How do you grip a surface where greasy side chains alternate with charges and exposed backbone? That is the problem on this face of a RusA family crossover junction endodeoxyribonuclease from Roseobacteraceae, where helix, strand and loop meet. The binder is an antibody Fv. Every structure and binding effect here is computed, not measured.

Target: MNDDVFHEVTLPLEFMVSGTPVSLQGSPKSKSAWKQEVRKAVHATVPEGAWLFEHKISVTIYDFPADTPAGDVDNIVKVILDAMNGTVYADDNQVARVAVQRFLPEEVANFTDPPNVVAKAMAIGDPPFVFIRVSDDPIGEAQ

Starting Fv, numbered sequentially along each chain: VH: QVQLVQSGAELKKPGSSVKVSCKASGYTFTNSYTNWVKQAPGQGLEWIGRIGHNTGNTHYNQDFKDKATLTVDKSTNTAYMELSSLRSEDTAVYYCARFGNVYADDWGQGTLVTVSS VL: DIQMTQSPSTLSASVGDRVTITCKASENIDNDLSWYQQKPGKAPKLLIYGASRLQTGVPSRFSGSGSGTDFTLTISSLQPDDFATYYCGQLSYNGYTFGQGTKVEVK

A model of the two together, with the target as the first chain:
């Protein structure tokens, strides 16, 4: 019998999506293309045999644009969550917390002591990109 | 799948310079860094620095900031490392590595630079 | 600057042994630690990322544990293919730091 078991994906799940996120106000075509980029990043990160989380989760979104974007930061959230529905979790009502933060290039240049999760994102990605963290501690994330 | 292919081995005299290339061969666009690592004969791994493919932003190990210069050519998906004022202690295998999407990395095959008089 | 201290520097072991390698960071790095395997003449190969997450294609006999400053790589039952040098590495926005390496060799 094969003892190489599939590893269950545990939280936190963290991944980077290259490019500029598409707003809820974007065209259906551009939203669909961006959702595919999000799904590709999920599938590149999740090992074989992974399955959907069935409990409440927290989603943190860090947006690192290449220049100052025109739109409101919250307009990028829904398209990203929709992309993860069916690839990370089964139902949007599982998302108990969403946090979104935009980091402009000049702000990144002036960081001296960023929080560890932000520091990790900054060390992995070269703008523009979005860093996504899925966790199962909504009360802990809120603090 | 991204592959990193480095330029071939170099034999150099003290005082000269060398430019090592690292070409990414793949169709997936990523906004990631190329990292460079030194491994002298029989020694461990030593991080030199990294450069962003899109922005060109650089971060250097302090020990290498006067030795190494990192550049990128976005049009060819190629990163470069130039080592200046070569000395015998610069003899090493030099790796490029991409710490790309979320904890995955890819390493080049290594480039042996030999500095001898 | 963060320093990574590995121990032991050299470890003699037999096929079937349980092998444990440790890495200590000079300051808290949460779980931002990777483990690499390197064989002579080859580039390093990622085994473990995020302190405990197994890279795709790595055998399940490899495992990682720890957080903060103290980290452990364990090989539950050493195989002939596992004789190699192992490095820990940590990623930060200021750089990347490797441990000095642990050579696992035939007893």
């Amino acid at each position: 019998m094969n003892d190489d078991v599939f590893h269950e994906v545990t939280l936190p799940l963290e991944f980077m999506v290259s490019g500029t996120p598409v707003s809820l106000q974007g065209s259906p075509k551009s939203k669909s293309a961006w959702k595919q980029e999000v799904r590709k990043a999920v599938h590149a990160t999740v090992p074989e045999g992974a399955w959907l989380f069935e409990h409440k989760i927290s989603v943190t979104i860090y947006d690192f644009p290449a220049d100052t974007p025109a739109g409101d930061v919250d307009n990028i959230v829904k398209v990203i969550l929709d992309a993860m529905n069916g690839t990370v979790y089964a139902d949007d009502n599982q998302v108990a917390r969403v946090a979104v933060q935009r980091f402009l290039p000049e702000e990144v240049a002036n960081f001296t002591d960023p929080p560890n999760v932000v520091a990790k994102a900054m060390a992995i990605g070269d703008p523009p990109f979005v860093f996504i963290r899925v966790s199962d501690d909504p009360i802990g994330e809120a603090q | 799948q991204v592959q990193l292919v480095q330029s071939g081995a170099e034999l150099k005299k003290p005082g000269s310079s060398v430019k090592v290339s690292c070409k990414a061969s793949g169709y997936t666009f990523t906004n990631s860094y190329t990292n460079w690592v030194k491994q002298a004969p029989g020694q461990g791994l030593e991080w030199i620095g990294r450069i962003g493919h899109n922005t060109g932003n650089t971060h250097y190990n302090q020990d290498f900031k006067d030795k190494a210069t990192l550049t990128v050519d976005k049009s060819t998906n190629t990163a470069y490392m130039e080592l200046s004022s070569l000395r015998s202690e610069d003899t090493a295998v030099y790796y490029c590595a991409r710490f790309g999407n979320v904890y995955a990395d890819d390493w080049g095959q290594g480039t042996l630079v030999t500095v001898s008089s | 600057d963060i320093q990574m201290t590995q121990s032991p520097s050299t470890l003699s072991a037999s096929v079937g042994d349980r092998v444990t390698i440790t890495c200590k960071a000079s300051e808290n790095i949460d779980n931002d630690l990777s483990w690499y395997q390197q064989k002579p003449g080859k580039a390093p190969k990622l085994l473990i990322y995020g302190a405990s997450r197994l890279q795709t294609g790595v055998p399940s006999r490899f495992s990682g544990s720890g957080s903060g400053t103290d980290f452990t790589l364990t090989i539950s039952s050493l195989q002939p293919d596992d004789f190699a040098t192992y490095y820990c590495g940590q990623l930060s926005y200021n750089g990347y730091t490797f441990g000095q390496g642990t050579k696992v060799e035939v007893k």

## Mutant 1

Heavy-chain Y33, in CDR-H1, lies against target residues A123 to D126. Introduce Y33R and predicted binding improves, making this the current lead. Arginine keeps contact with I124 to D126 and hydrogen-bonds to the M122 and G125 backbone. Its long, donor-rich side chain probably suits the exposed carbonyls there.

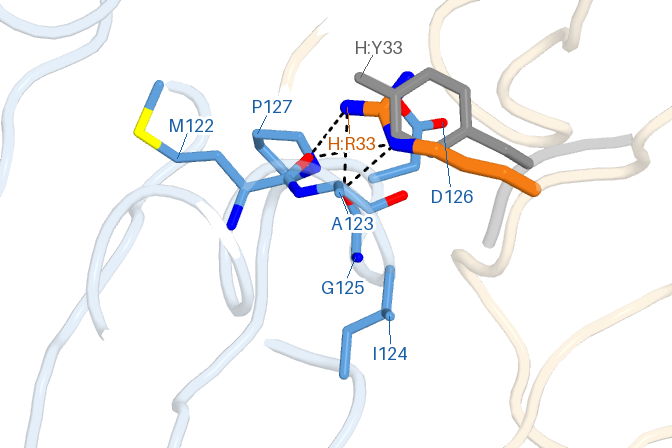
Heavy-chain Y33R beside target M122 to P127, with the old side chain gray, the new orange and the target blue. Dashes in these pictures mark polar contacts in a single prediction; the text counts only contacts that most of the models share.

## Mutant 2

Heavy-chain R33A/N54G/T55S changes that arginine and two CDR-H2 residues that hydrogen-bond to target D126. The mutant is predicted to fall far below the current lead, with no reliable pose. Trimming three side chains around one loop plausibly removes too much support.

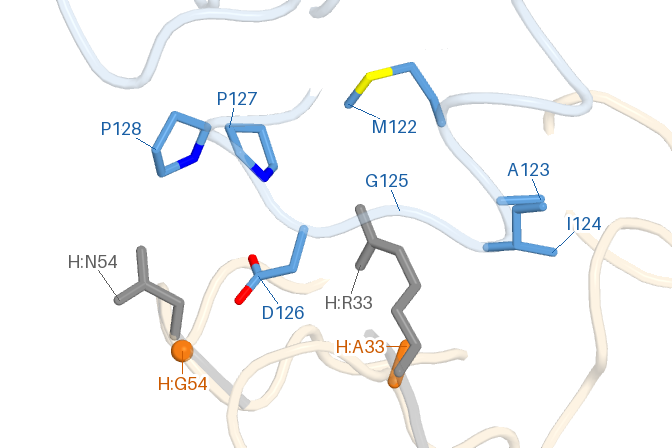
Heavy-chain R33A/N54G beside target M122 to P128.

## Mutant 3

In heavy-chain G52S/T55R/Y103D, G52 grazes target D126, T55 bonds to it, and Y103 currently has no steady partner. The mutant is expected to be far inferior. No dependable pose emerges, so crowding near D126 is only a guess.

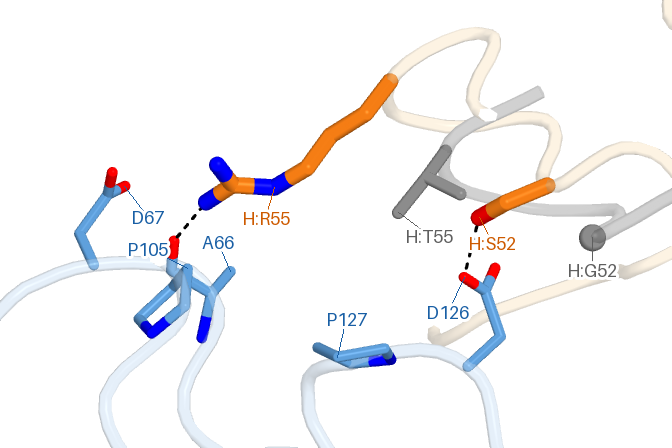
Heavy-chain G52S/T55R with target D126, P127 and D67.

## Mutant 4

Heavy-chain N31 touches target S18 and pairs backbones with D126, T55 also holds D126, and G100 brushes I124. Introduce N31D/T55I/G100I and predicted binding drops sharply, leaving the pose uncertain. Possible causes include a new acid near D126 and the loss of threonine's hydroxyl.

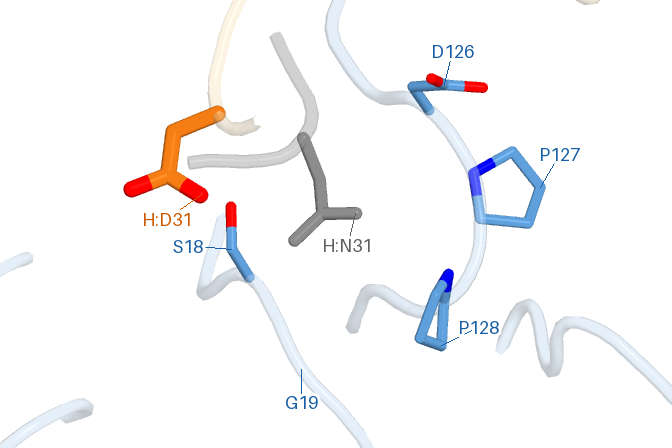
Heavy-chain N31D near target S18 and D126.

## Mutant 5

Heavy-chain N31I comes with light-chain D30Y/R53S. N31 sits by target S18, D30 hydrogen-bonds to N116, and R53 to the T10 and P12 backbone. The mutant is predicted to underperform the current lead. I31 adds contact with target M16, but Y30 merely rests against N116 and S53 has no steady partner. The lost hydrogen bonds may outweigh the extra nonpolar contact.

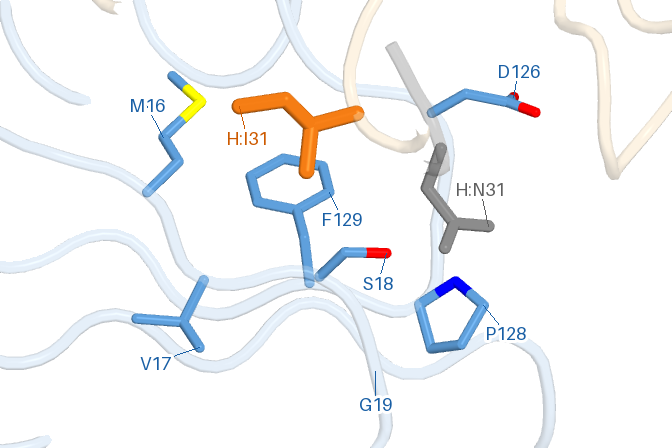
Heavy-chain N31I near target M16, S18 and D126.

## Mutant 6

Heavy-chain G52N/V102I joins light-chain R53T. G52 skims target D126, V102 contacts the strand at E14, and R53 bonds to the T10 and P12 backbone. Modelled binding is far inferior. With no trustworthy pose, the contacts cannot explain why.

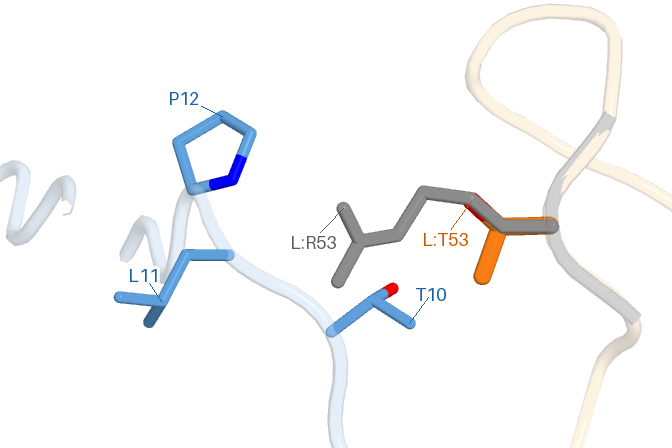
Light-chain R53T, overlaid on the earlier design's pose, near target T10 to P12.

## Mutant 7

Heavy-chain N31S and light-chain D30G/R53S revisit the residues facing target S18, N116 and T10/P12, respectively. Introduce them and predicted binding improves greatly, giving a new current lead.

S31 hydrogen-bonds to target S18 and the P128 backbone while keeping its D126 pairing. Heavy-chain F29 gains contact with V17, G125 and F129, whereas light-chain G30 and S53 touch little or nothing. A small hydroxyl probably lets CDR-H1 settle closer. Mutant 5 also carried R53S, so the difference between them lies at the other two positions, though neither is isolated.

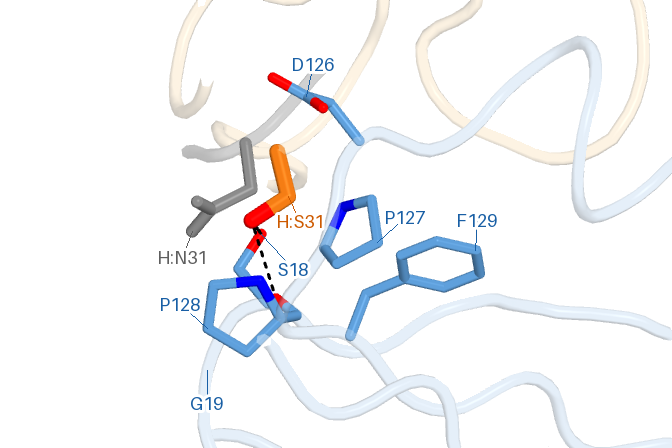
Heavy-chain N31S between target S18 and D126 to F129.

## Mutant 8

Heavy-chain H53F/V102F comes with the light-chain reversion G30D. H53 bonds through its backbone to target D126, V102 touches E14, M16 and F131, and G30 grazes N116. The mutant is predicted to outperform the current lead and replaces it.

F102 additionally reaches target V117, A121 and I124 and lies along K120, apparently filling a hydrophobic pocket between helix and strand. F53 keeps the backbone bond, D30 regains its N116 bond, and heavy-chain Y103 now bonds to the P12 and E14 backbone. The pocket is an attractive explanation, but all three substitutions share the result.

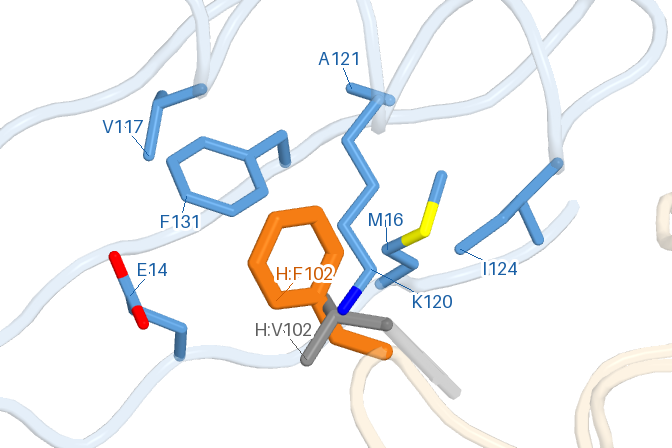
Heavy-chain V102F among target M16, V117, A121, I124 and F131.

## Mutant 9

Heavy-chain S31H/Y103Q and light-chain D32L change the partners of target S18, P12/E14 and K120, respectively. Expected binding is far inferior. H31 loses the side-chain bond to S18, Q103 retains only T45 contact, and L32 touches K120 without aspartate's salt bridge. Losing polar anchors at three places likely adds up.

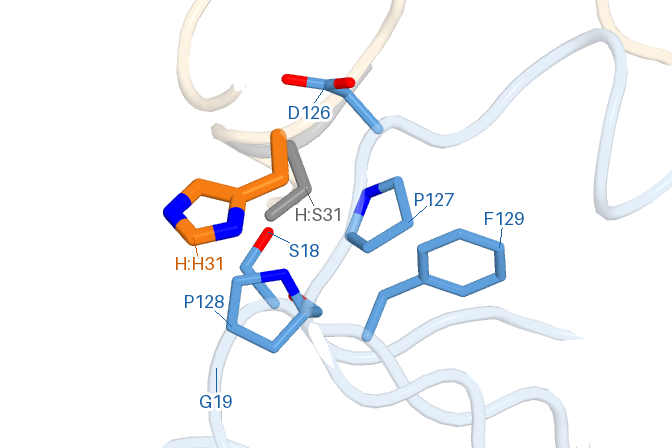
Heavy-chain S31H near target S18, D126 and P128.

## Mutant 10

Heavy-chain S32 and G52 lightly touch target I124 and D126, while R50 rests on A123. Introduce S32E/R50Y/G52P and predicted binding declines steeply, with no credible pose. Proline may distort CDR-H2, and glutamate may sit poorly beside I124.

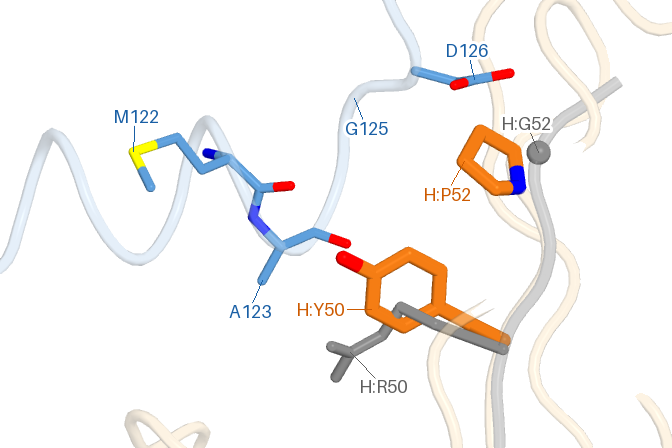
Heavy-chain R50Y/G52P, overlaid on the earlier design's pose, near target A123 and D126.

## Mutant 11

Heavy-chain Y103F accompanies light-chain D30K/L91V. Y103 bonds to target P12 and E14, D30 bonds to N116, and L91 covers A123 and I124. The mutant is predicted to trail the current lead badly. F103 has no steady contact, suggesting that the hydroxyl held the ring in place. K30 loses the hydrogen bond, and the shorter V91 hardly reaches the helix.

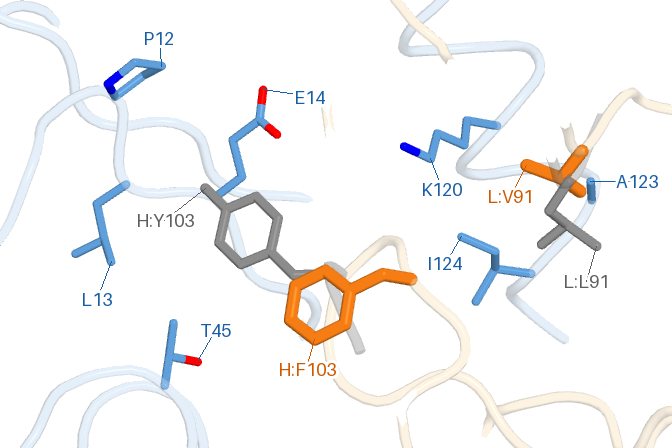
Heavy-chain Y103F near target P12 and E14, and light-chain L91V near A123 and I124.

## Mutant 12

Heavy-chain F53Y adds one hydroxyl to a residue whose backbone bonds to target D126. Modelled binding is far inferior. That bond survives and heavy-chain N101 gains one to M16, but R33 loses its bond to A123 and F102 its bond to K120. The binder may shift slightly, though the local contacts don't explain such a large penalty.

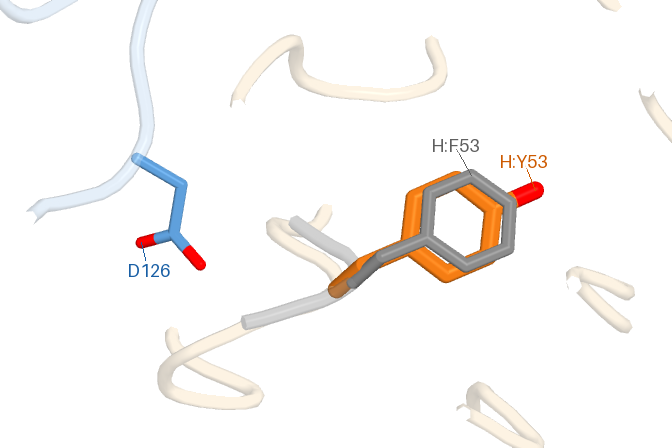
Heavy-chain F53Y beside target D126.

## Mutant 13

Heavy-chain R33 bonds to the target's M122, A123 and G125 backbone, F102 fills the pocket, and light-chain Y93 touches M122. Introduce heavy-chain R33M/F102Y with light-chain Y93W and predicted binding falls a long way. M33 cannot make those side-chain bonds, and Y102 keeps only E14 contact, perhaps because the pocket resists burying a hydroxyl. W93 adds P114 and A119 contacts, evidently too little to compensate.

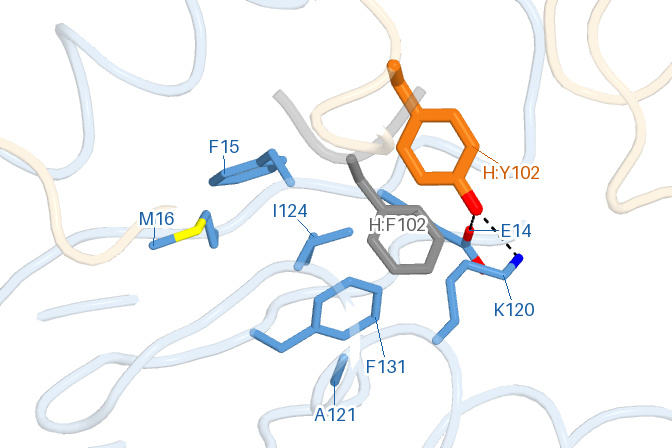
Heavy-chain F102Y with target E14, M16, I124 and F131.

## Mutant 14

Heavy-chain S32N/G52A and light-chain S92D enlarge residues that only brush target I124, D126 and A123, respectively. The mutant is predicted to do far worse than the current lead, and its pose is unresolved. Light contact need not mean spare room.

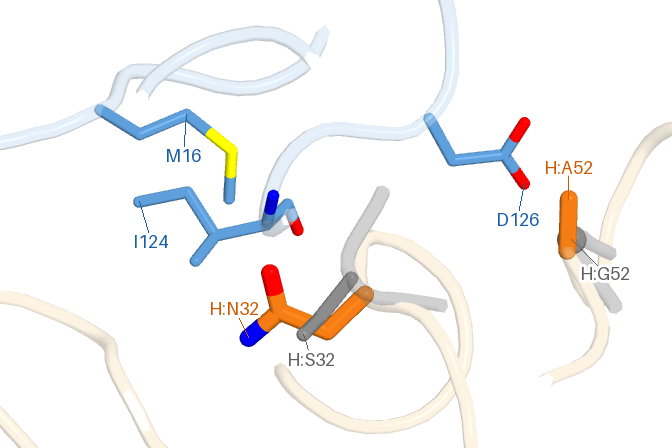
Heavy-chain S32N/G52A near target M16, I124 and D126.

## Mutant 15

In heavy-chain F29Y/F99L/N101G, F29 nestles among target M16, V17, S18, I124, G125 and F129, F99 touches I124, and N101 bonds to the A44 backbone. Expected binding is far inferior. Y29 and L99 make only glancing contacts, and G101 has no steady one. Again, a hydroxyl may be unwelcome in a mostly nonpolar niche.

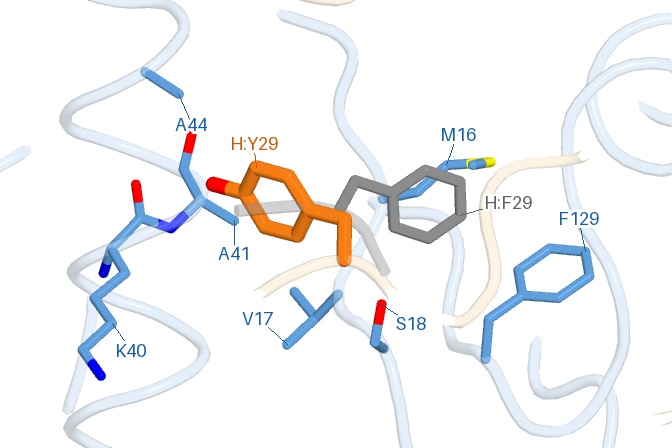
Heavy-chain F29Y with target M16, S18, A41 and F129.

## Mutant 16

Heavy-chain G52 and light-chain S92 graze target D126 and A123, and light-chain Y93 leans on M122. Introduce heavy-chain G52A with light-chain S92N/Y93R and predicted binding plunges, without a convincing pose. Every G52 replacement has ended this way, suggesting a need for glycine's size or flexibility, although none was tested alone.

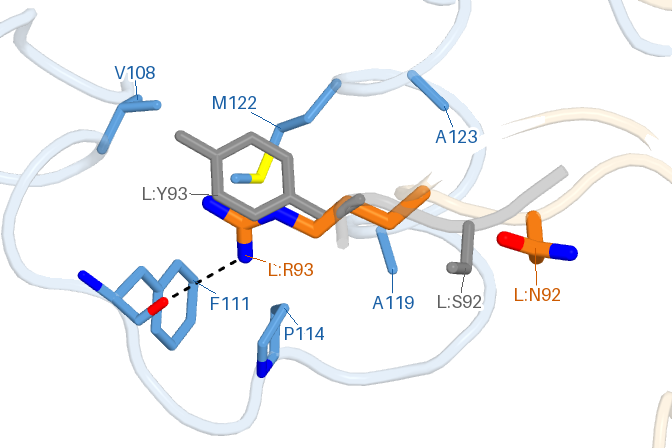
Light-chain S92N/Y93R near target P114, A119, M122 and A123.

## What this target wants

The best design is mutant 8, carrying heavy-chain N31S/Y33R/H53F/V102F and light-chain R53S. It is predicted to bind far better than the start, with a confidently modelled interface.

Final sequence: VH: QVQLVQSGAELKKPGSSVKVSCKASGYTFTSSRTNWVKQAPGQGLEWIGRIGFNTGNTHYNQDFKDKATLTVDKSTNTAYMELSSLRSEDTAVYYCARFGNFYADDWGQGTLVTVSS VL: DIQMTQSPSTLSASVGDRVTITCKASENIDNDLSWYQQKPGKAPKLLIYGASSLQTGVPSRFSGSGSGTDFTLTISSLQPDDFATYYCGQLSYNGYTFGQGTKVEVK

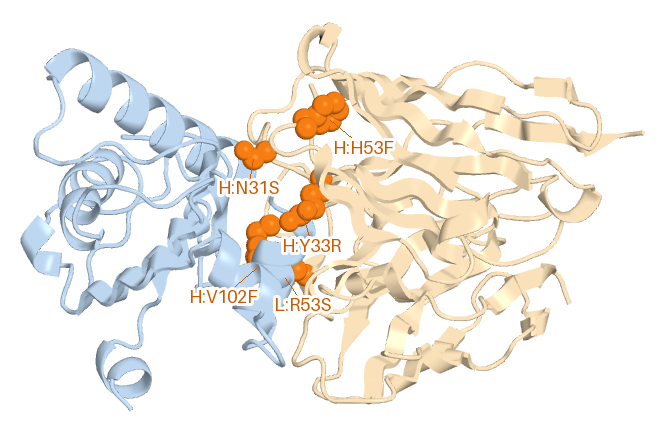
The final complex, with the target pale blue, the binder pale orange and side chains that differ from the start as orange spheres.

The predictions favor hydrogen-bond partners for the target's M122 to P128 stretch: arginine at heavy-chain 33, a small serine at 31 that also reaches S18, and N54 and T55 around D126. They favor phenylalanine at heavy-chain 29 and 102 for the nonpolar patches around M16 and I124, supported by heavy-chain F99 and light-chain L91. At the edges, keep heavy-chain Y103 for P12 and E14, light-chain D32 for K120, and light-chain D30 for N116.

Avoid tyrosine at heavy-chain 53. On weaker evidence from combined substitutions, also avoid tyrosine at heavy-chain 29 and 102, replacing heavy-chain G52 or T55, and enlarging heavy-chain S32 or light-chain S92.